How does an antibody grip a surface where exposed backbone, hydrophobic side chains and charged groups lie side by side? This site on thymidylate kinase, from the Terrabacteria group, posed that problem with a β-strand flanked by helices and loops. Covering such a surface displaces water, and the polar groups that get buried need new partners.

Target sequence: MGGLLITFEGPEGCGKTTMARWLAGTLQEKGLRVLLTREPGGTPLGEAIRELLHAHEQAEMVARAEALLFCAARAQLVERVIRPFLMAGGIVISDRYADSTLAYQGYGRGLDLEELRRLNRFATGGLQPDLTFLLDVEVEQGLARRRASGEAWTRLDAMDLAFHQRVREGYLALAAAEPARWVVIDASQPMEAVQAAIRAHLADRLGLRIE

Starting antibody Fv: VH: DVQLQESGPSLVKPSQTLSLTCSVTGDSITILFWSWIRKFPGNRLEYMGYVRNPPVKYYNPSLKSRISITRDTSKNQYYLDLNSVTTEDTATYYCANAGAPYWGQGTLVTVSA VL: DIVLTQSPATLSVTPGNSVSLSCRASQSIYINLHWYQQKSHESPRLLIKYADELLSGIPSRFSGSGSGTDFTLSINSVETEDFGMYFCQQEYGQSITFGGGTKLEIK

Predicted complex (target, then binder):
């Protein structure tokens, strides 16, 4: 296949969107074909699902329903957008992917991890990232950045501090279990330092030099 | 910096094959997607296709099996062949890096008897 | 395929005034929308990538905005060197497509 799937993961306010956009632009300037997408979303169906998942009116959504909605959006995105772009030899950068379900619905909400892994495999058809950046930041710092951002406060943002701490700890555990695929980046650093770390790991892990 | 330059005939007769060459100079590592784009009279742009290294090909379905894009890495060149041309293939042809900032100067090809 | 519709087709402006050019996608493409400028007798030049990121060397009077289906290119205080064609382009669908273009000309 000739394409690469690169994903960004992390707790709220860790800078995933900013770094994903920066990386996509930087790789495109090097003459690579790069598609930038996000989860939930990235398709008409996925954007409608995103509205449901973020709505405060759905505060009583059970964790299973939440996981199934994320995976429905994911299945549509993989089949209609990600896989075709990878088959055409392009690079896909996704702001969140299947690992988010393990972190949020697994570690955060308490669902069984083995069941969620089976669900992810079904939803993605087995498509795994070639490289995943975990942008790690202290939960309180990340939430403070989210409040300062001016973006709408979502239903998931409104979950309590203990939930967000379980999510962060879940991400660290996932990264430790697969060090060949994950890279942990200290996202409390200045933007330039985060960018430099990403560049170094792209060169080391994928042979992509962007300087 | 990367520079691209098109070369080839400016006039081609209907039913013939249009053949163009793109010569690439500068940092060739940034040219992974070797593409052709054309601009018709009336300013419509059409993305024709690309070839990538390692080899993956994409051709615009509207051109079906008429198009072939190939490369010669030893010469830092790539080529467009468009078979069975008609007057509707009259356009300015550009070589470009797919979706990227590097474009050739363009060459006008007129198809007429 | 994803159709990009640009409006207006032609925009006449006096240098010094500001303008906005529209590009609408037939379905959501998130932010995978790029803007090109083409002056007379020149090749297209990429101005903006991913809806709002200016390429290095592009004057700050250019800006982009939008997400989903509706995108805008804005030029604050148009200069005489800005006249020419402007195209939007998407690479989200299975085919790479361009909009029909907007011609920016002196009033």
């Amino acid at each position: 296949m000739g394409g690469l799937l690169i994903t960004f993961e992390g707790p709220e306010g860790c800078g995933k969107t900013t770094m994903a956009r920066w990386l996509a632009g930087t790789l495109q300037e090097k003459g690579l074909r790069v598609l930038l997408t996000r989860e939930p979303g990235g398709t008409p169906l996925g954007e409608a699902i995103r509205e449901l998942l973020h709505a405060h009116e759905q505060a009583e959504m059970v964790a299973r329903a939440e996981a199934l909605l994320f995976c429905a959006a994911r299945a549509q995105l993989v089949e209609r957008v990600i896989r075709p772009f990878l088959m055409a030899g392009g690079i896909v950068i996704s702001d969140r992917y299947a690992d988010s379900t393990l972190a949020y619905q697994g570690y955060g909400r308490g669902l069984d991890l083995e069941e969620l892994r089976r669900l992810n495999r079904f939803a993605t058809g087995g498509l795994q990232p070639d490289l995943t950046f975990l942008l790690d930041v202290e939960v309180e710092q990340g939430l403070a950045r989210r409040r300062a951002s001016g973006e709408a406060w979502t239903r998931l943002d409104a979950m309590d501090l203990a939930f967000h701490q379980r999510v962060r700890e879940g991400y660290l555990a996932l990264a430790a279990a697969e060090p060949a695929r994950w890279v942990v980046i200290d996202a409390s650093q200045p933007m330039e330092a985060v960018q430099a770390a990403i560049r170094a790991h792209l060169a080391d892990r994928l042979g992509l030099r962007i300087e | 910096d990367v520079q691209l330059q098109e070369s080839g005939p400016s006039l081609v007769k209907p039913s013939q094959t249009l053949s163009l060459t793109c010569s690439v100079t500068g940092d060739s590592i940034t040219i992974l997607f070797w593409s052709w784009i054309r601009k018709f009279p009336g300013n419509r742009l059409e993305y024709m296709g690309y070839v990538r290294n390692p080899p993956v090909k994409y051709y615009n379905p509207s051109l079906k099996s008429r198009i072939s894009i190939t490369r010669d890495t030893s010469k830092n060149q790539y080529y467009l062949d468009l078979n069975s041309v008609t007057t509707e293939d009259t356009a300015t042809y550009y070589c470009a890096n797919a979706g990227a900032p590097y474009w050739g100067q363009g060459t006008l090809v007129t198809v007429s008897a | 395929d994803i159709v990009l519709t640009q409006s207006p087709a032609t925009l006449s402006v006096t240098p010094g005034n500001s303008v906005s050019l529209s590009c609408r996608a037939s379905q959501s493409i998130y932010i995978n929308l790029h803007w090109y400028q083409q002056k007379s007798h020149e090749s297209p030049r990429l101005l903006i990538k991913y809806a709002d990121e200016l390429l290095s060397g592009i004057p700050s009077r250019f800006s982009g905005s939008g997400s989903g289906t509706d995108f805008t290119l804005s030029i604050n205080s148009v200069e005489t060197e800005d006249f020419g064609m402007y195209f939007c382009q998407q690479e989200y669908g299975q085919s790479i497509t361009f909009g029909g273009g907007t011609k920016l000309e002196i009033k």

All the complexes described here were modeled, and every binding outcome is a prediction from them, not a measurement. A script chose the mutations, and each mutant was built on the running best and compared with it. Antibody residues are labeled heavy or light, and all others belong to the target. Numbering is sequential along each chain.

## Mutant 1: heavy G99S with light Y30W, I31F and I96D

In CDR-L1, light Tyr30 lay against Leu36, Thr37 and Arg38, and light Ile31 against Arg21 and Leu36. Light Ile96 in CDR-L3 touched Arg33, while heavy Gly99 in CDR-H3 grazed Gln28. The calculation strongly favored this mutant, which became the running best.

Light Trp30 kept the tyrosine's contacts and added Thr17 and Asp95. Light Phe31 rested on Arg21 alone, and light Asp96 formed a salt bridge with Arg33. Heavy Ser99 hydrogen-bonded to Gln28 and the backbone of target Leu32. Broader rings and a complementary charge probably helped, though this mutant could not separate their effects.

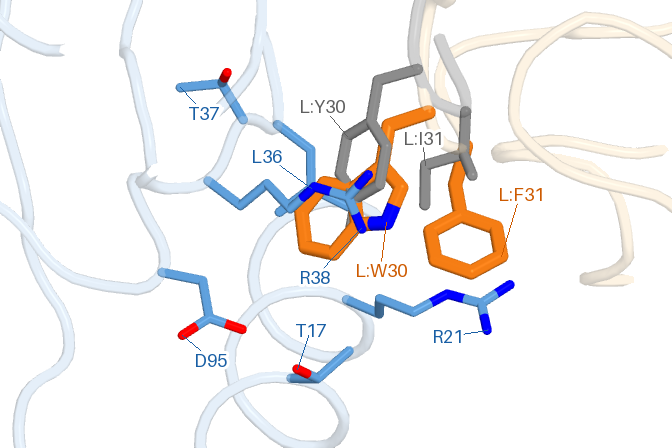
Light Y30W and I31F near Thr17, Arg21, Leu36, Arg38 and Asp95, with old side chains gray, new ones orange and target residues blue. In every panel, a dashed line is a polar contact in that particular model; the discussion ignores those that don't recur across predictions.

## Mutant 2: light E53Q

Light Glu53 in CDR-L2 only brushed Arg21 and Gly25. Glutamine was favored by the calculation and joined the running best. It hydrogen-bonded to the Arg21 backbone, a likely source of the gain, since an amide can donate a hydrogen bond where a carboxylate cannot.

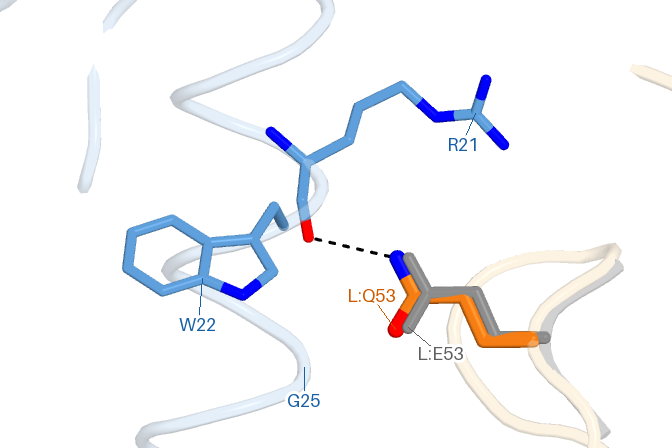
Light E53Q beside Arg21, Trp22 and Gly25.

## Mutant 3: heavy F33Y, S99L and A100F with light E91F

Heavy Phe33 in CDR-H1 covered target Leu32, Arg33 and Gly89, and heavy Ser99 bonded through its backbone to Gln28. Heavy Ala100 and light Glu91, in the CDR3 loops, made only glancing contacts. The calculation was indifferent to the set, so the running best stood.

Heavy Tyr33 added contact with Gly31 and a hydrogen bond to the Gly89 backbone. However, heavy Leu99 lost the Gln28 bond, heavy Arg52 lost its bond to Gly2, and both new phenylalanines stayed marginal. Gains and losses may have canceled.

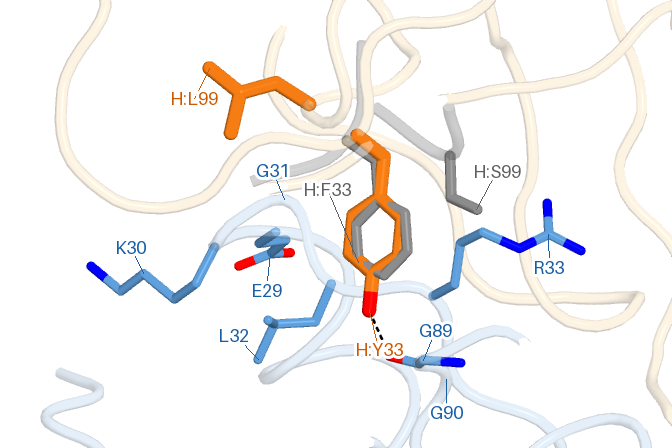
Heavy F33Y and S99L with target Gly31, Leu32, Arg33 and Gly89.

## Mutant 4: light Q94L

Light Gln94 in CDR-L3 rested on Pro84. Leucine was neither favored nor disfavored, and was not kept. It reached Phe85 as well, but this extra hydrophobic contact apparently counted for little.

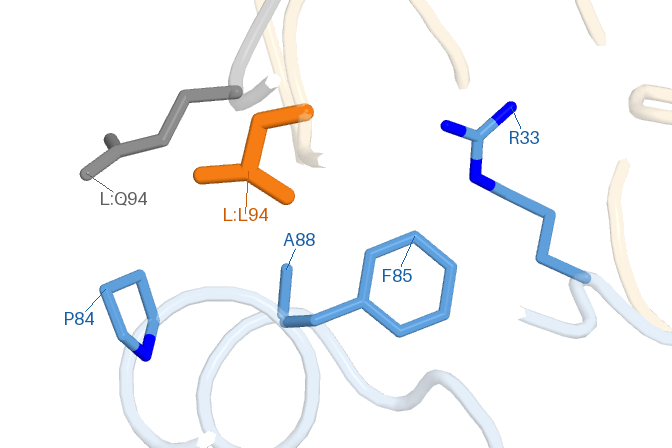
Light Q94L near Pro84 and Phe85.

## Mutant 5: heavy S99G

This reversion removed the serine that lay against Gln28 and hydrogen-bonded to it. The calculation showed no real preference, and serine stayed. Glycine only skimmed the target, while heavy Leu32 and light Lys49 picked up contacts. The first mutant's gain therefore probably came from its light-chain mutations.

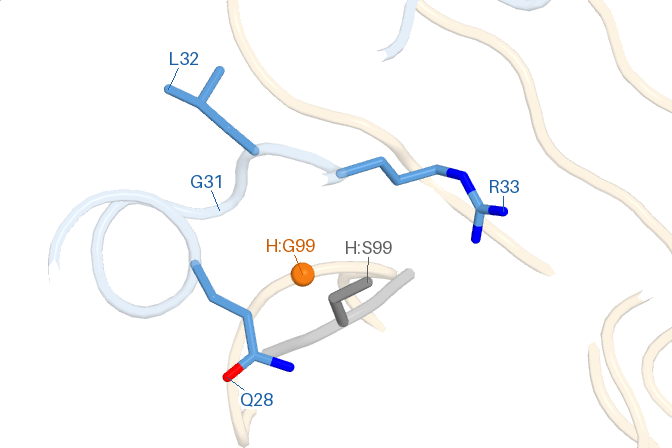
Heavy S99G with target Gln28, Gly31, Leu32 and Arg33.

## Mutant 6: light Y50H

Light Tyr50 in CDR-L2 spanned helix and strand, touching Ala24, Gly25, Gln28 and Leu36 and hydrogen-bonding to the Val34 backbone. Histidine was disfavored by the calculation and dropped.

It made hydrogen bonds to Gln28 and Arg21 on the helix but lost both strand residues. Heavy Ser99 and light Lys49 also lost hydrogen bonds. The shorter side chain seemingly could not bridge the same gap.

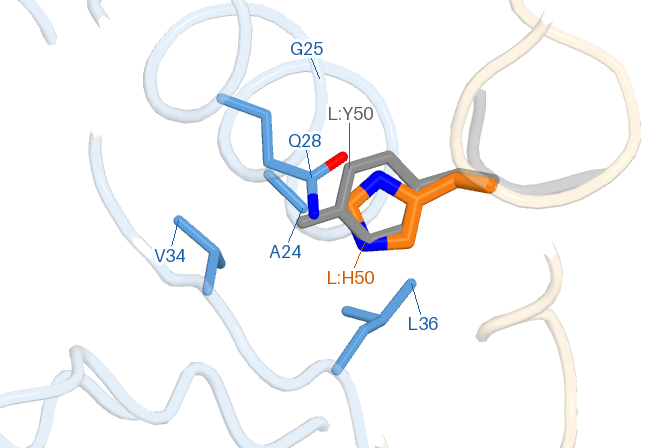
Light Y50H among Ala24, Gly25, Gln28, Val34 and Leu36.

## Mutant 7: light N32I

Light Asn32 in CDR-L1 sat against Leu36 and hydrogen-bonded to its backbone. The calculation strongly disfavored isoleucine, leaving the running best unchanged. The model gave no reliable placement, so the new contacts are unknown. One plausible cause is that isoleucine's side chain cannot form hydrogen bonds.

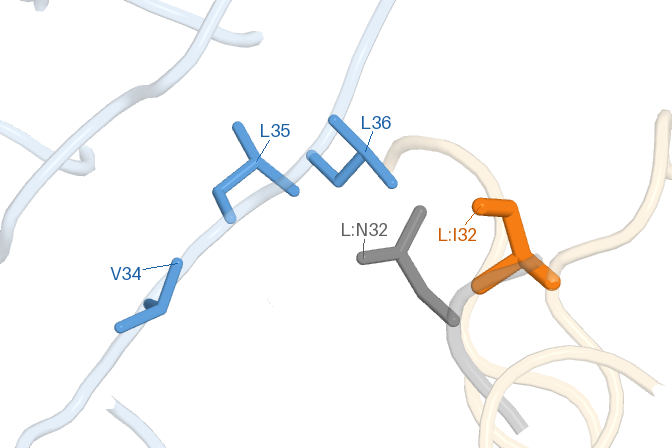
Light N32I beside Val34, Leu35 and Leu36.

## Mutant 8: light N32V

The same asparagine, partner to Leu36, was next replaced by valine. This too was strongly disfavored and discarded.

Valine hardly reached Leu36, and heavy Tyr50 and light Lys49 lost their bonds to the target backbone. New hydrogen bonds elsewhere, to Glu29 and Arg38, did not compensate. Both substitutions suggest that the strand needs a polar partner here.

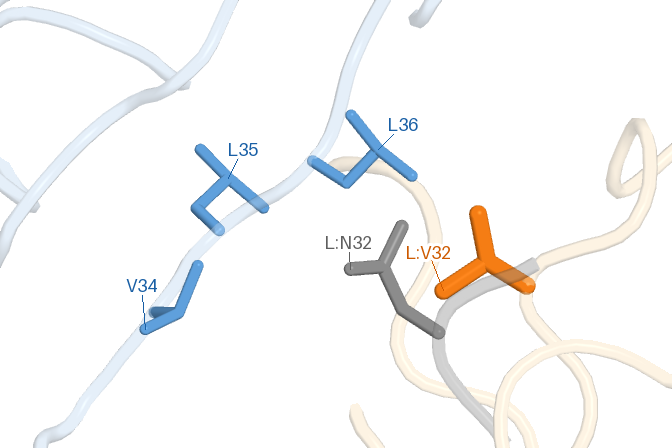
Light N32V with Val34, Leu35 and Leu36.

## Mutant 9: heavy L32Y and S99E with light F31L and Q94R

Heavy Leu32 touched the target's Leu32, heavy Ser99 met Gln28, light Phe31 lay on Arg21, and light Gln94 on Pro84. The combination was heavily disfavored by the calculation, and none of it was kept.

Heavy Tyr32 shifted to Lys30 and Gly31, while heavy Glu99 bonded to Gln28 and spread toward Arg33. Light Leu31 touched Arg21 and Leu36, and light Arg94 found no lasting partner. Losing the ring on Arg21 or burying a carboxylate could have been costly, but no single mutation can be blamed.

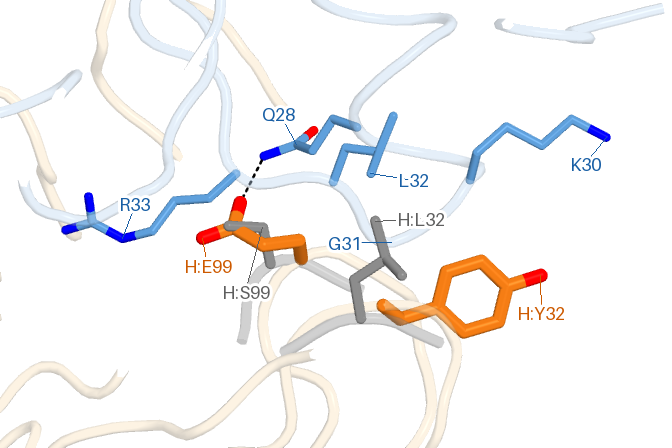
Heavy S99E and L32Y with target Gln28, Lys30, Gly31, Leu32 and Arg33.

## Mutant 10: heavy F33S

Heavy Phe33 lay across target loop residues Leu32, Arg33 and Gly89. The calculation disfavored serine, so phenylalanine remained. Serine gave up those contacts and merely grazed Gly31, probably being too small to cover the patch.

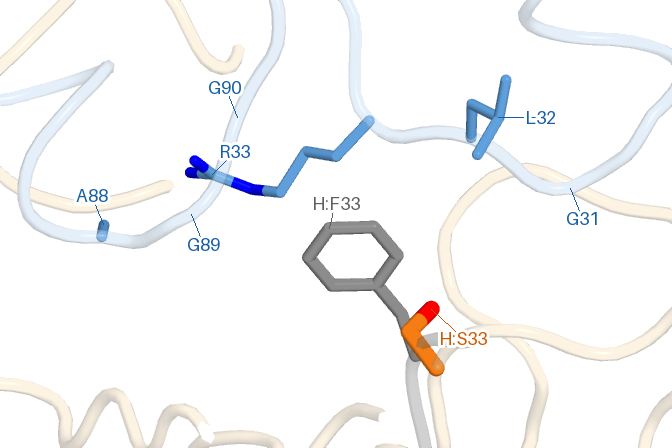
Heavy F33S near target Gly31, Leu32, Arg33 and Gly89.

## Mutant 11: light F31T

Light Phe31 leaned on Arg21. Threonine in its place was strongly disfavored and set aside. It made only faint contact with Arg21 and Leu36, and neighboring light Trp30 lost Asp95. A broad ring may both suit arginine's flat guanidinium group and help position the tryptophan.

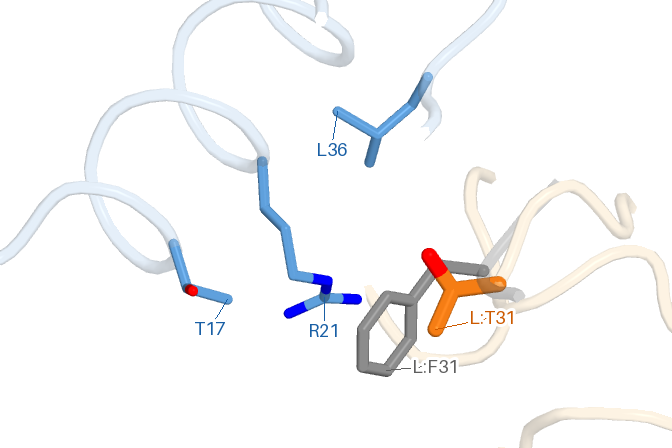
Light F31T with Thr17, Arg21 and Leu36.

## Mutant 12: heavy A98W

Heavy Ala98 in CDR-H3 touched Arg33. The calculation disfavored tryptophan, and alanine stayed. The much larger side chain still touched only Arg33. Crowding is possible, but the contacts do not explain the result.

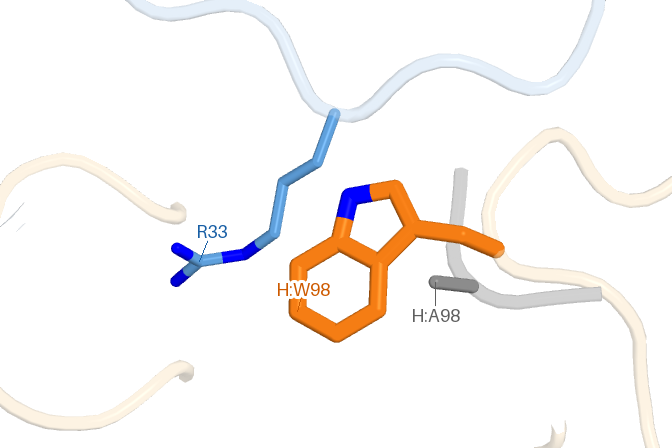
Heavy A98W beside Arg33.

## Mutant 13: heavy S99N

Heavy Ser99 contacted Gln28 and bonded to it through its own backbone. Asparagine came out about level in the calculation and was not adopted. It preserved both interactions, consistent with a bond that does not use the side chain.

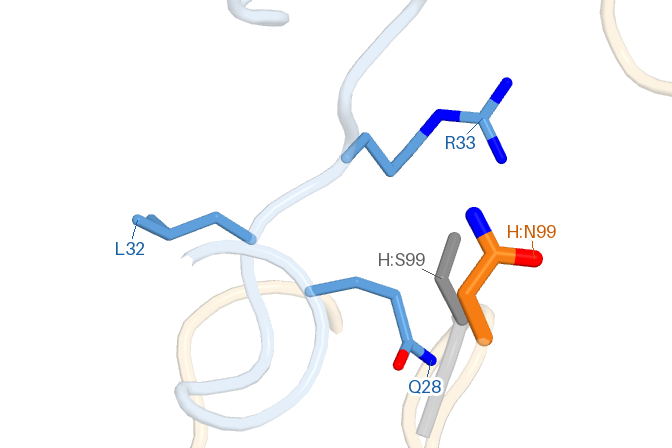
Heavy S99N near target Gln28, Leu32 and Arg33.

## Mutant 14: heavy Y50E

Heavy Tyr50 in CDR-H2 lay against Arg33 and hydrogen-bonded to the Ala88 backbone. Glutamate was disfavored by the calculation, so the running best held.

It formed a salt bridge with Arg33, but heavy Arg52 left Gly2 and Gly89, bonded to Ala88 instead, and ended up near Arg33's like charge. That rearrangement and the lost ring probably outweighed the new ion pair.

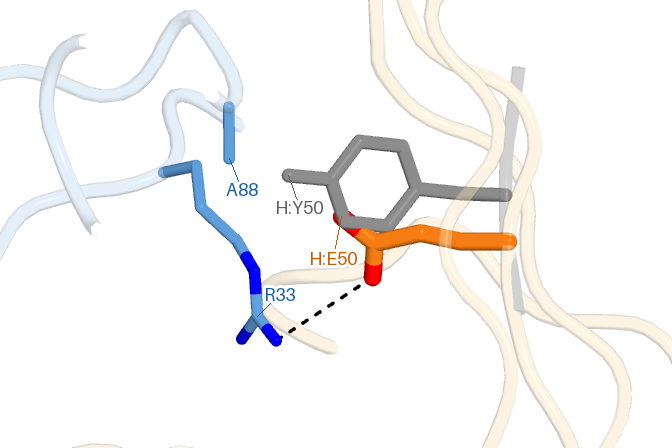
Heavy Y50E with Arg33 and Ala88.

## What this target wants

The overall best was mutant 2, carrying heavy G99S and light Y30W, I31F, E53Q and I96D. The calculation strongly favored it over the start, and its interface was predicted with confidence.

Final sequence: VH: DVQLQESGPSLVKPSQTLSLTCSVTGDSITILFWSWIRKFPGNRLEYMGYVRNPPVKYYNPSLKSRISITRDTSKNQYYLDLNSVTTEDTATYYCANASAPYWGQGTLVTVSA VL: DIVLTQSPATLSVTPGNSVSLSCRASQSIWFNLHWYQQKSHESPRLLIKYADQLLSGIPSRFSGSGSGTDFTLSINSVETEDFGMYFCQQEYGQSDTFGGGTKLEIK

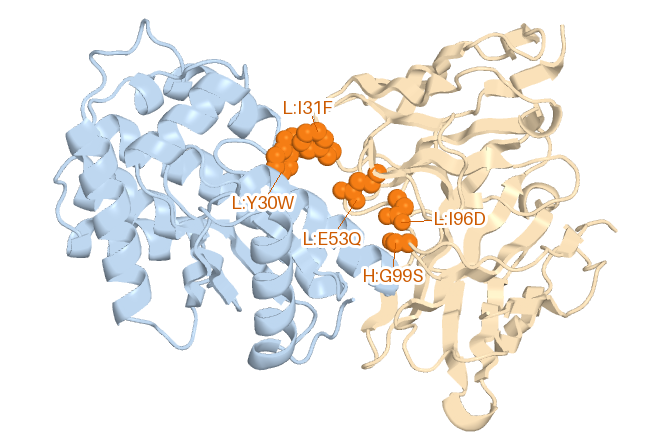
The final complex, with the target pale blue, the antibody pale orange and side chains that differ from the start as orange spheres.

The predictions favor side chains that hydrogen-bond to the target's backbone: light Asn32 and light Tyr50 along the strand, light Gln53 at the helix, and heavy Tyr50 at Ala88. They also favor aromatic cover for the arginines, with light Phe31 on Arg21 and heavy Phe33 and heavy Tyr50 on Arg33. Light Trp30 and the salt-bridging light Asp96 belong to the favored set, although neither was tested alone.

There was latitude at heavy position 99, where glycine, serine and asparagine fared alike, and at light 94, which accepted leucine. The predictions argue against branched hydrophobic residues at light 32, smaller replacements for the contacting rings, and tryptophan's bulk at heavy 98. Even a new salt bridge was disfavored when it came at the cost of a ring and established backbone bonds.